The target was a cAMP-binding protein from Bacteroidota.

Target sequence: MTEKDKLFLFFSNEFPFNKEGLEEFINSFTSKHYSKGHILLKNGKTENELRFLDEGVVREFYSNESKEKNINFYLDSEFITDFYSFVSENPTNKYQECITDIKLRVISKKGFQEFLSKYMCGKLFVDEIFQRIIDRKEKELMRHFMNTAEENYNELIQSKPNWLQQIPQYHIASYLGITPETLSRIRKRIS

Starting minibinder, the first baseline: MPTPEERERRAELVDLFYEIEDAIGEGNIERARELEEAFERRSTDEDYFLLEALMQPLARQLRRS

Predicted complex (target, then binder):
């Protein structure tokens, strides 16, 4: 049954495919496996594929010559595509690195557009769906920028407890903009 | 921990970011460029590092206009 597949569910909920078309579409994705440490997306490259994470953990970070900072994590059963770069065709300013071995399903932007043409899904319709994802991530980053580390940690407890369970503490500390020792103190005080 | 002055500057930068987005959405590119310049004047290197993931896309939109 494909009905438990979150990739299937995303497209069935958002796009007007019939069941047979949706199954054909999902089956057109290519399975890929990458080892821990592999860089999936690099500053200056344009995102040209939909990438759905089936297993493992990916960190997303910004880096310049002197600093890096984790700005997001992706865990099982979600898209890791840089949707801003995908929609706009602008180069990304972000990196994505596998922090475990991972399994992905991917389809090229061209293959996705070709499939959509069969179902009369215009670019404007598709872009509106992806723009909601872009807008949500933008708001999350702005809130993260404005909050203290403790406020951001409290949000993780409420909204992302799986991050706290699955991601190494030093990566969480980078996300919060604090040292691992400071994170340990915050965890003890709050728990 | 940000100081009160740092929190106020960050709040101003967030407000400017959204004003830039609004100006671009309204087609008011001249205002968007004025706001982007104000953003740069108000930000430190640290602020810019933290917000660059958001600002780079806006700067590209302004260059296209």
């Amino acid at each position: 049954m494909t009905e438990k597949d979150k990739l299937f569910l995303f497209f069935s909920n958002e796009f007007p495919f019939n069941k047979e078309g949706l199954e054909e579409f999902i089956n057109s994705f290519t399975s890929k496996h990458y080892s821990k440490g592999h860089i999936l997306l690099k500053n200056g490259k344009t995102e040209n594929e939909l990438r759905f994470l089936d297993e493992g953990v990916v960190r997303e970070f910004y880096s310049n010559e002197s600093k890096e900072k984790n700005i997001n994590f992706y865990l099982d059963s979600e898209f890791i595509t840089d949707f801003y770069s995908f929609v706009s065709e602008n180069p990304t300013n972000k990196y994505q690195e596998c922090i475990t071995d991972i399994k992905l399903r991917v389809i090229s932007k061209k293959g996705f557009q070709e499939f959509l043409s069969k179902y009369m899904c215009g670019k404007l319709f598709v872009d509106e769906i992806f723009q909601r994802i872009i807008d949500r991530k933008e708001k999350e980053l702005m809130r993260h920028f404005m909050n203290t580390a403790e406020e951001n940690y409290n949000e993780l407890i409420q909204s992302k407890p799986n991050w706290l369970q699955q991601i190494p503490q030093y990566h969480i500390a980078s996300y919060l903009g604090i040292t691992p020792e400071t994170l340990s103190r915050i965890r003890k005080r709050i728990s | 921990m940000p100081t009160p002055e740092e929190r106020e500057r960050r709040a101003e930068l967030v407000d400017l970011f959204y004003e830039i987005e609004d100006a671009i959405g309204e087609g008011n590119i001249e205002r968007a460029r004025e706001l982007e310049e104000a953003f740069e004047r108000r930000s430190t290197d640290e602020d810019y590092f933290l917000l660059e993931a958001l600002m780079q896309p806006l700067a590209r939109q302004l260059r296209r206009s």

All structures and effects on binding described here came from computation, and none was measured in an experiment.

The E52I mutant was predicted to lose much of the baseline's affinity. E52, on the binder's third helix, had hydrogen-bonded to the target's Y62 and lain against it, while its backbone bonded to target N93. An isoleucine side chain cannot hydrogen-bond, which may have been the trouble, but the mutant could not be placed reliably on the target.

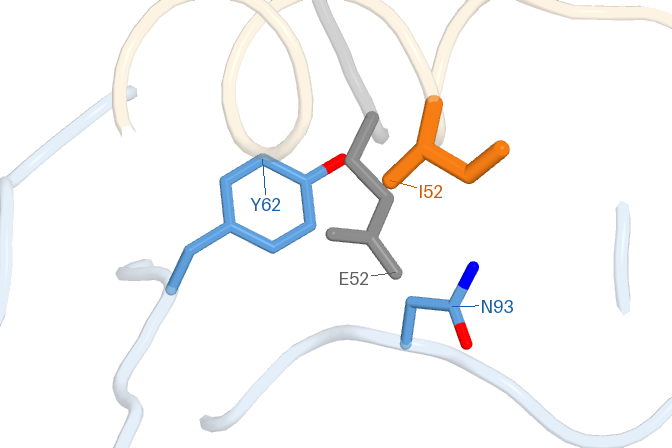
E52I near target Y62 and N93, with the old side chain gray, the new one orange and target residues blue. The close-ups each come from a single predicted structure, whose polar contacts are dashed; the description keeps to bonds found in a majority of the models.

For F49Y/E52F, predicted binding went sharply downward. F49, also on the third helix, had rested against target Y62, N64 and K67 through K69. The pair added a hydroxyl to that ring and removed the carboxylate that bonded to Y62. No dependable binding mode emerged, and the two effects could not be separated.

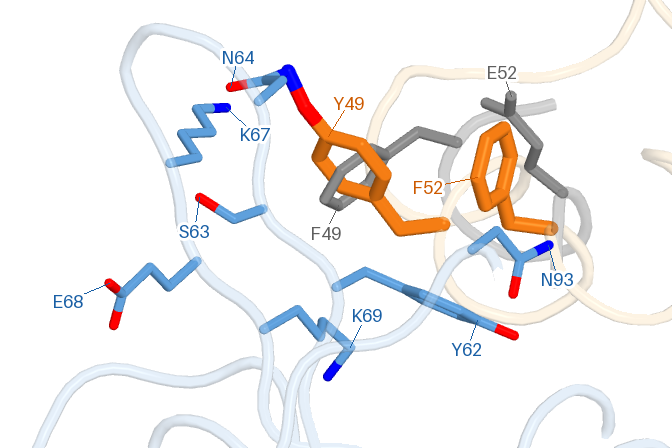
F49Y/E52F with target Y62, N64, K67, E68, K69 and N93.

With R10Y, the binder was expected to bind far less strongly. From the first helix, R10 had lain along target F145 and hydrogen-bonded to its backbone. A rigid tyrosine probably could not do both jobs, though the modelled complex was too uncertain to show this.

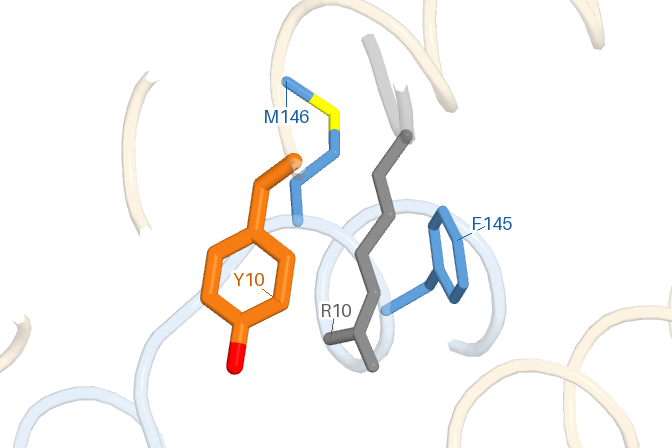
R10Y beside target F145 and M146.

R7E/F49Y rendered the binder much less potent in the prediction. R7, on the first helix, had formed a salt bridge with target E151, so glutamate would set one acid against another. The mutant had no well-defined position on the target, and the extra hydroxyl at binder position 49 may also have contributed.

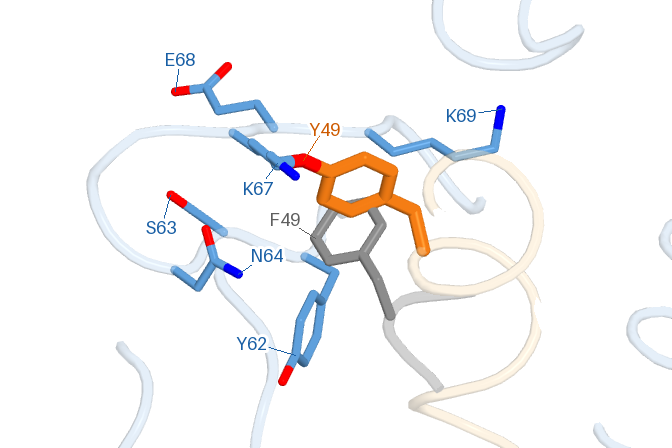
The F49Y mutation of R7E/F49Y, with target Y62, N64 and K67 through K69.

The E52D form was computed to grip the target less tightly, and its placement was again uncertain. Aspartate keeps the charge but is a methylene shorter, so reach toward target Y62 probably mattered as well. It fared less badly than isoleucine, consistent with some value in the carboxylate itself.

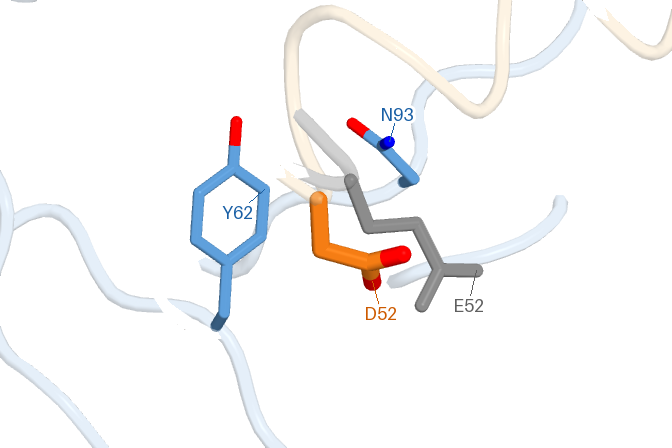
E52D near target Y62 and N93.

The L54Y mutant was predicted to gain a great deal of affinity, and it became the baseline. On the third helix, tyrosine touched the same target residues as leucine had: E138, L141 and M142. Binder L13 also came into contact with target F145. The larger ring plausibly filled this partly greasy, partly polar patch better, although the largely unchanged contacts did not explain so big a gain.

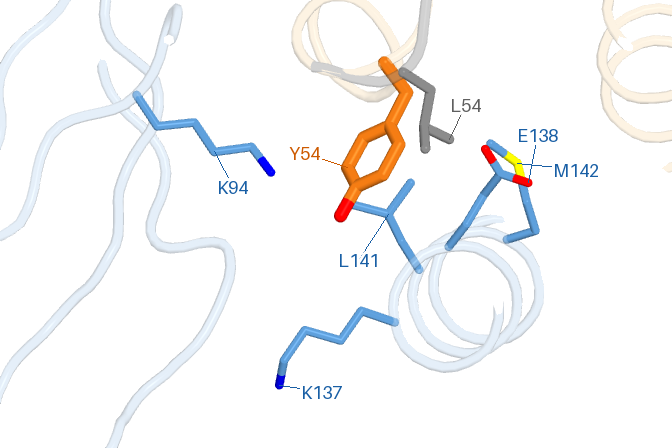
L54Y among target K94, K137, E138, L141 and M142.

For F17W/F49L, computed binding fell steeply from the new baseline. F17, on the first helix, had covered target E138 and M142. Tryptophan may have crowded that site, while leucine removed the flat ring facing target Y62 and its neighbors. Without a trustworthy model of the complex, neither explanation could be preferred.

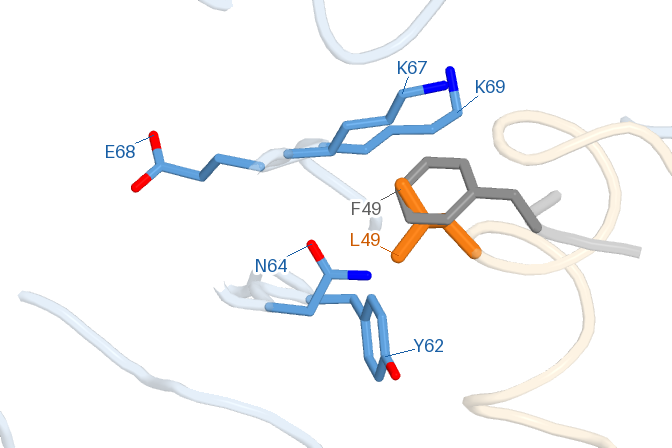
The F49L mutation of F17W/F49L, with target Y62, N64 and K67 through K69.

Given R10K/F17Y, the binder was expected to bind less strongly. K10 kept the hydrogen bond to the backbone of target F145, still lay against that residue, and also reached M146. Y17 gained a hydrogen bond to target E138 but left M142. Binder Y18 lost M142 too, and binder Y54 gave up E138 while bonding to target K69. The new polar contacts apparently did not repay the lost packing, though neither mutation was tested alone.

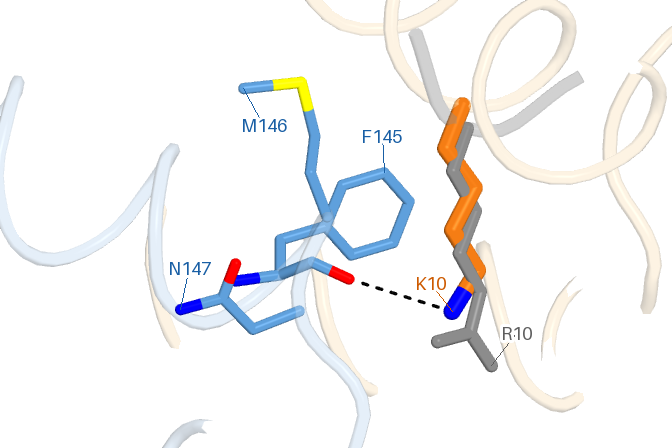
The R10K mutation of R10K/F17Y, with target F145, M146 and N147.

R7H left the binder far less potent by prediction. The salt bridge to target E151 disappeared, and the shorter, mostly neutral histidine found no lasting partner. Farther away, binder Y54 slipped from target E138 toward I71. As a single mutation, this argued that position 7 needed a long, positive side chain.

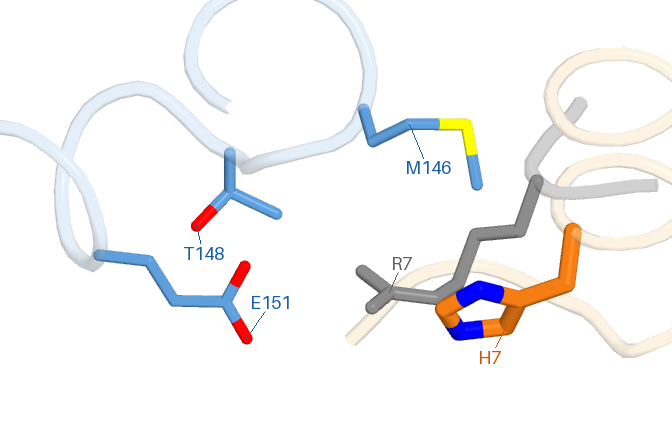
R7H with target M146, T148 and E151.

The L13N/L50V form had a much looser predicted grip. L13 on the first helix and L50 on the third had both touched target F145, with L50 also meeting K69. A polar asparagine and a shorter valine would each offer that ring less hydrophobic cover, but the binding mode was too uncertain to say which mattered.

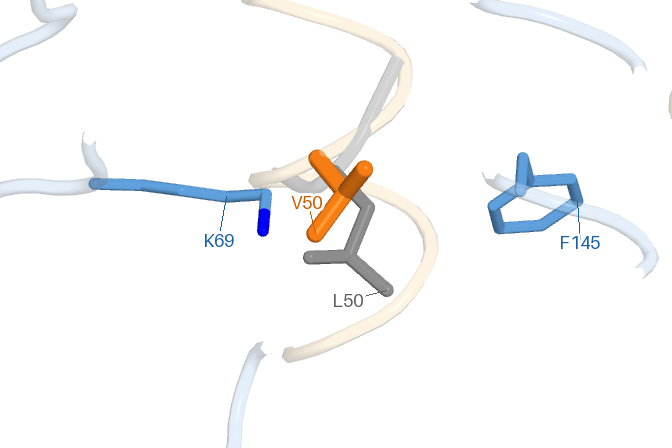
The L50V mutation of L13N/L50V, with target K69 and F145.

The F17I mutant was predicted to lose substantial affinity and could not be positioned with any certainty. Isoleucine is still hydrophobic, so greasiness alone did not seem sufficient here. The length and flat face of phenylalanine probably suited the surface across target E138 and M142.

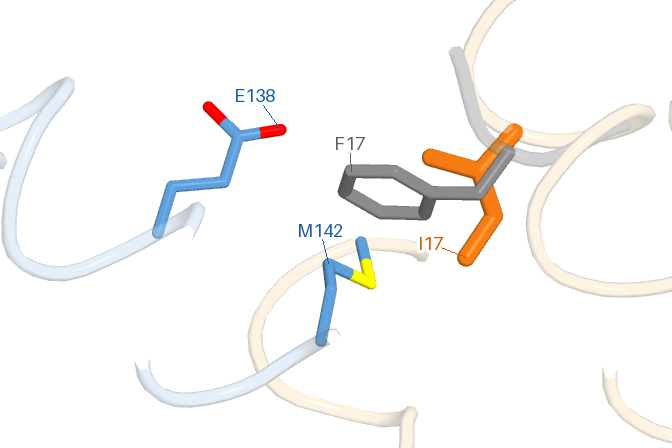
F17I facing target E138 and M142.

For E21K, predicted binding moved upward. E21, one turn beyond F17 on the first helix, had held its negative charge close to target E138. Lysine lay against that glutamate and formed a salt bridge with it, presumably turning repulsion into attraction. The baseline now carried E21K/L54Y.

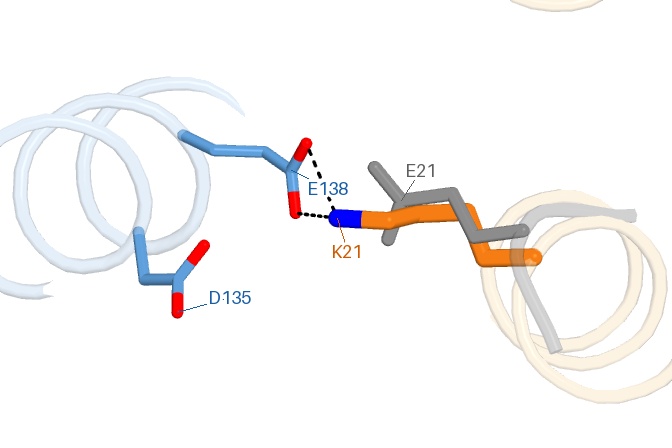
E21K near target D135 and E138.

With L13Y/F17S, the binder was computed to bind far more weakly. Y13 still met target F145, but the small serine lost E138 and only grazed M142. Binder D47 came away from F145, and binder Y54 again traded E138 for a hydrogen bond to target K69. Losing the ring at position 17 was a likely cause, given F17I, although L13Y could not be cleared.

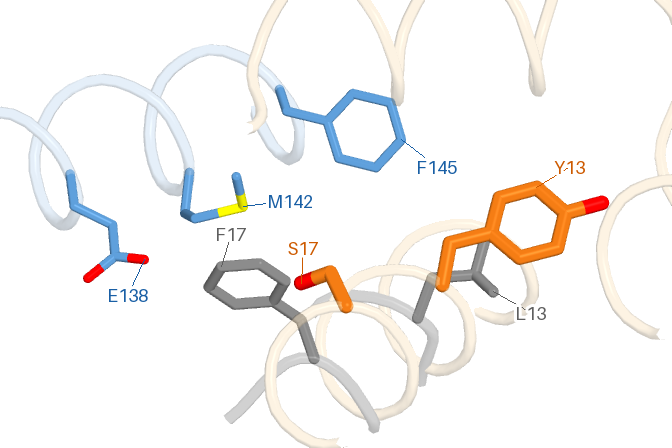
L13Y/F17S with target E138, M142 and F145.

F17T/F49W made the binder much less potent in the calculation. T17 retained target M142 but not E138, while W49 kept the same neighbors as phenylalanine. Binder Y54 gained a hydrogen bond to E138, yet binder E52 lost its bond to target Y62, and binder L13 and D47 both left F145. Either a gap at position 17 or added bulk at 49 could have unsettled the interface.

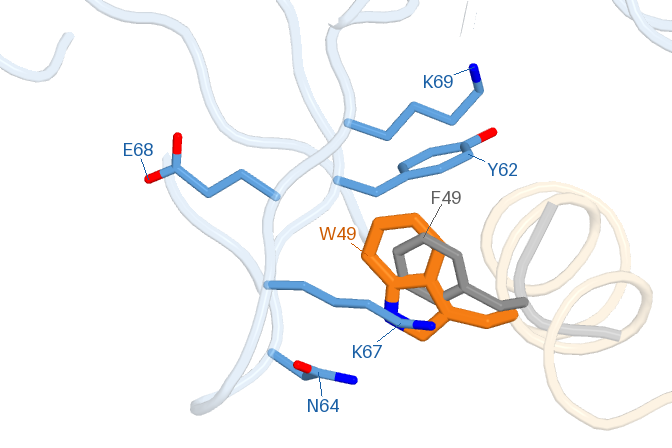
The F49W mutation of F17T/F49W, with target Y62, N64 and K67 through K69.

The F49R/Q56L form was predicted to hold the target far less tightly. Of the broad patch that F49 had covered, arginine only brushed Y62, perhaps repelled by target K67 and K69. On the same helix, Q56 had hydrogen-bonded to target Y62 and N93, whereas leucine merely rested on N93. Both mutations removed interactions, so the loss could not be assigned to one.

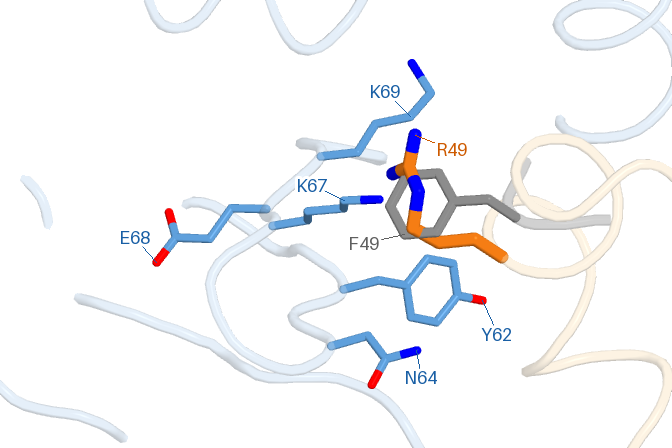
The F49R mutation of F49R/Q56L, with target Y62, N64 and K67 through K69.

The P2M/L51V mutant was predicted to gain affinity, and both mutations were kept. In the binder's N-terminal loop, methionine touched target T148 just as proline had. On the third helix, V51 kept the leucine's contacts with target M142 and F145 and added L141. The compact valine may have let the helix settle more snugly, but the methionine could equally have contributed.

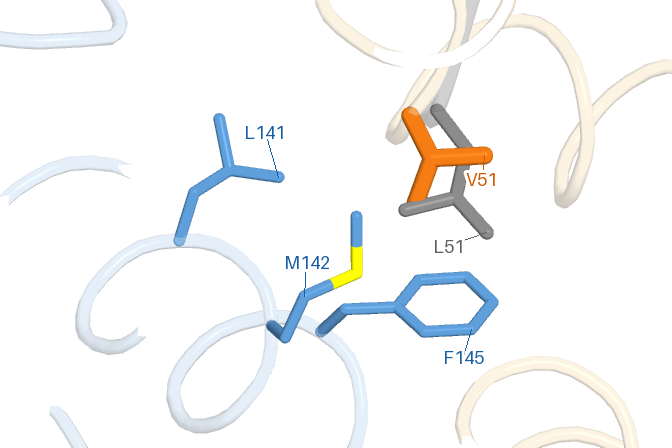
The L51V mutation of P2M/L51V, with target L141, M142 and F145.

The best design overall was therefore P2M/E21K/L51V/L54Y, with a confidently modelled interface and far stronger predicted binding than the starting minibinder.

Final sequence: MMTPEERERRAELVDLFYEIKDAIGEGNIERARELEEAFERRSTDEDYFLVEAYMQPLARQLRRS

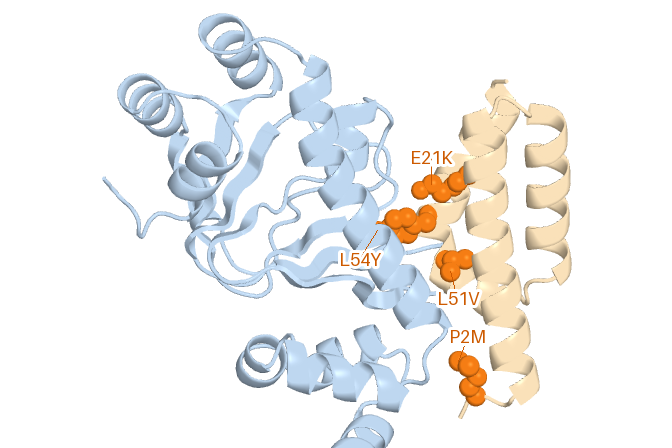
The final complex, with the target pale blue, the binder pale orange and the side chains that differ from the start as orange spheres.

The predictions favored a binder that covered the target's hydrophobic helical face at L141, M142, F145 and M146. Binder L13, V14, F17, Y18, L50, V51 and Y54 supplied most of that cover. Tyrosine was strongly preferred to leucine at 54, and phenylalanine was the best residue seen at 17. Around this core, the predictions favored long, positive side chains: R7 for target E151, K21 for E138, and R10 for the backbone of F145.

At the neighboring site around target Y62, they favored F49 for packing and a full-length glutamate at 52 for hydrogen bonding, with Q56 linking Y62 and N93. The case for F49 and Q56 was less direct, since they were only ever changed in double mutants. The changes to avoid were an acid at 21, a short or uncharged residue at 7, tyrosine at 10, loss of the ring at 17, and a shorter or nonpolar side chain at 52.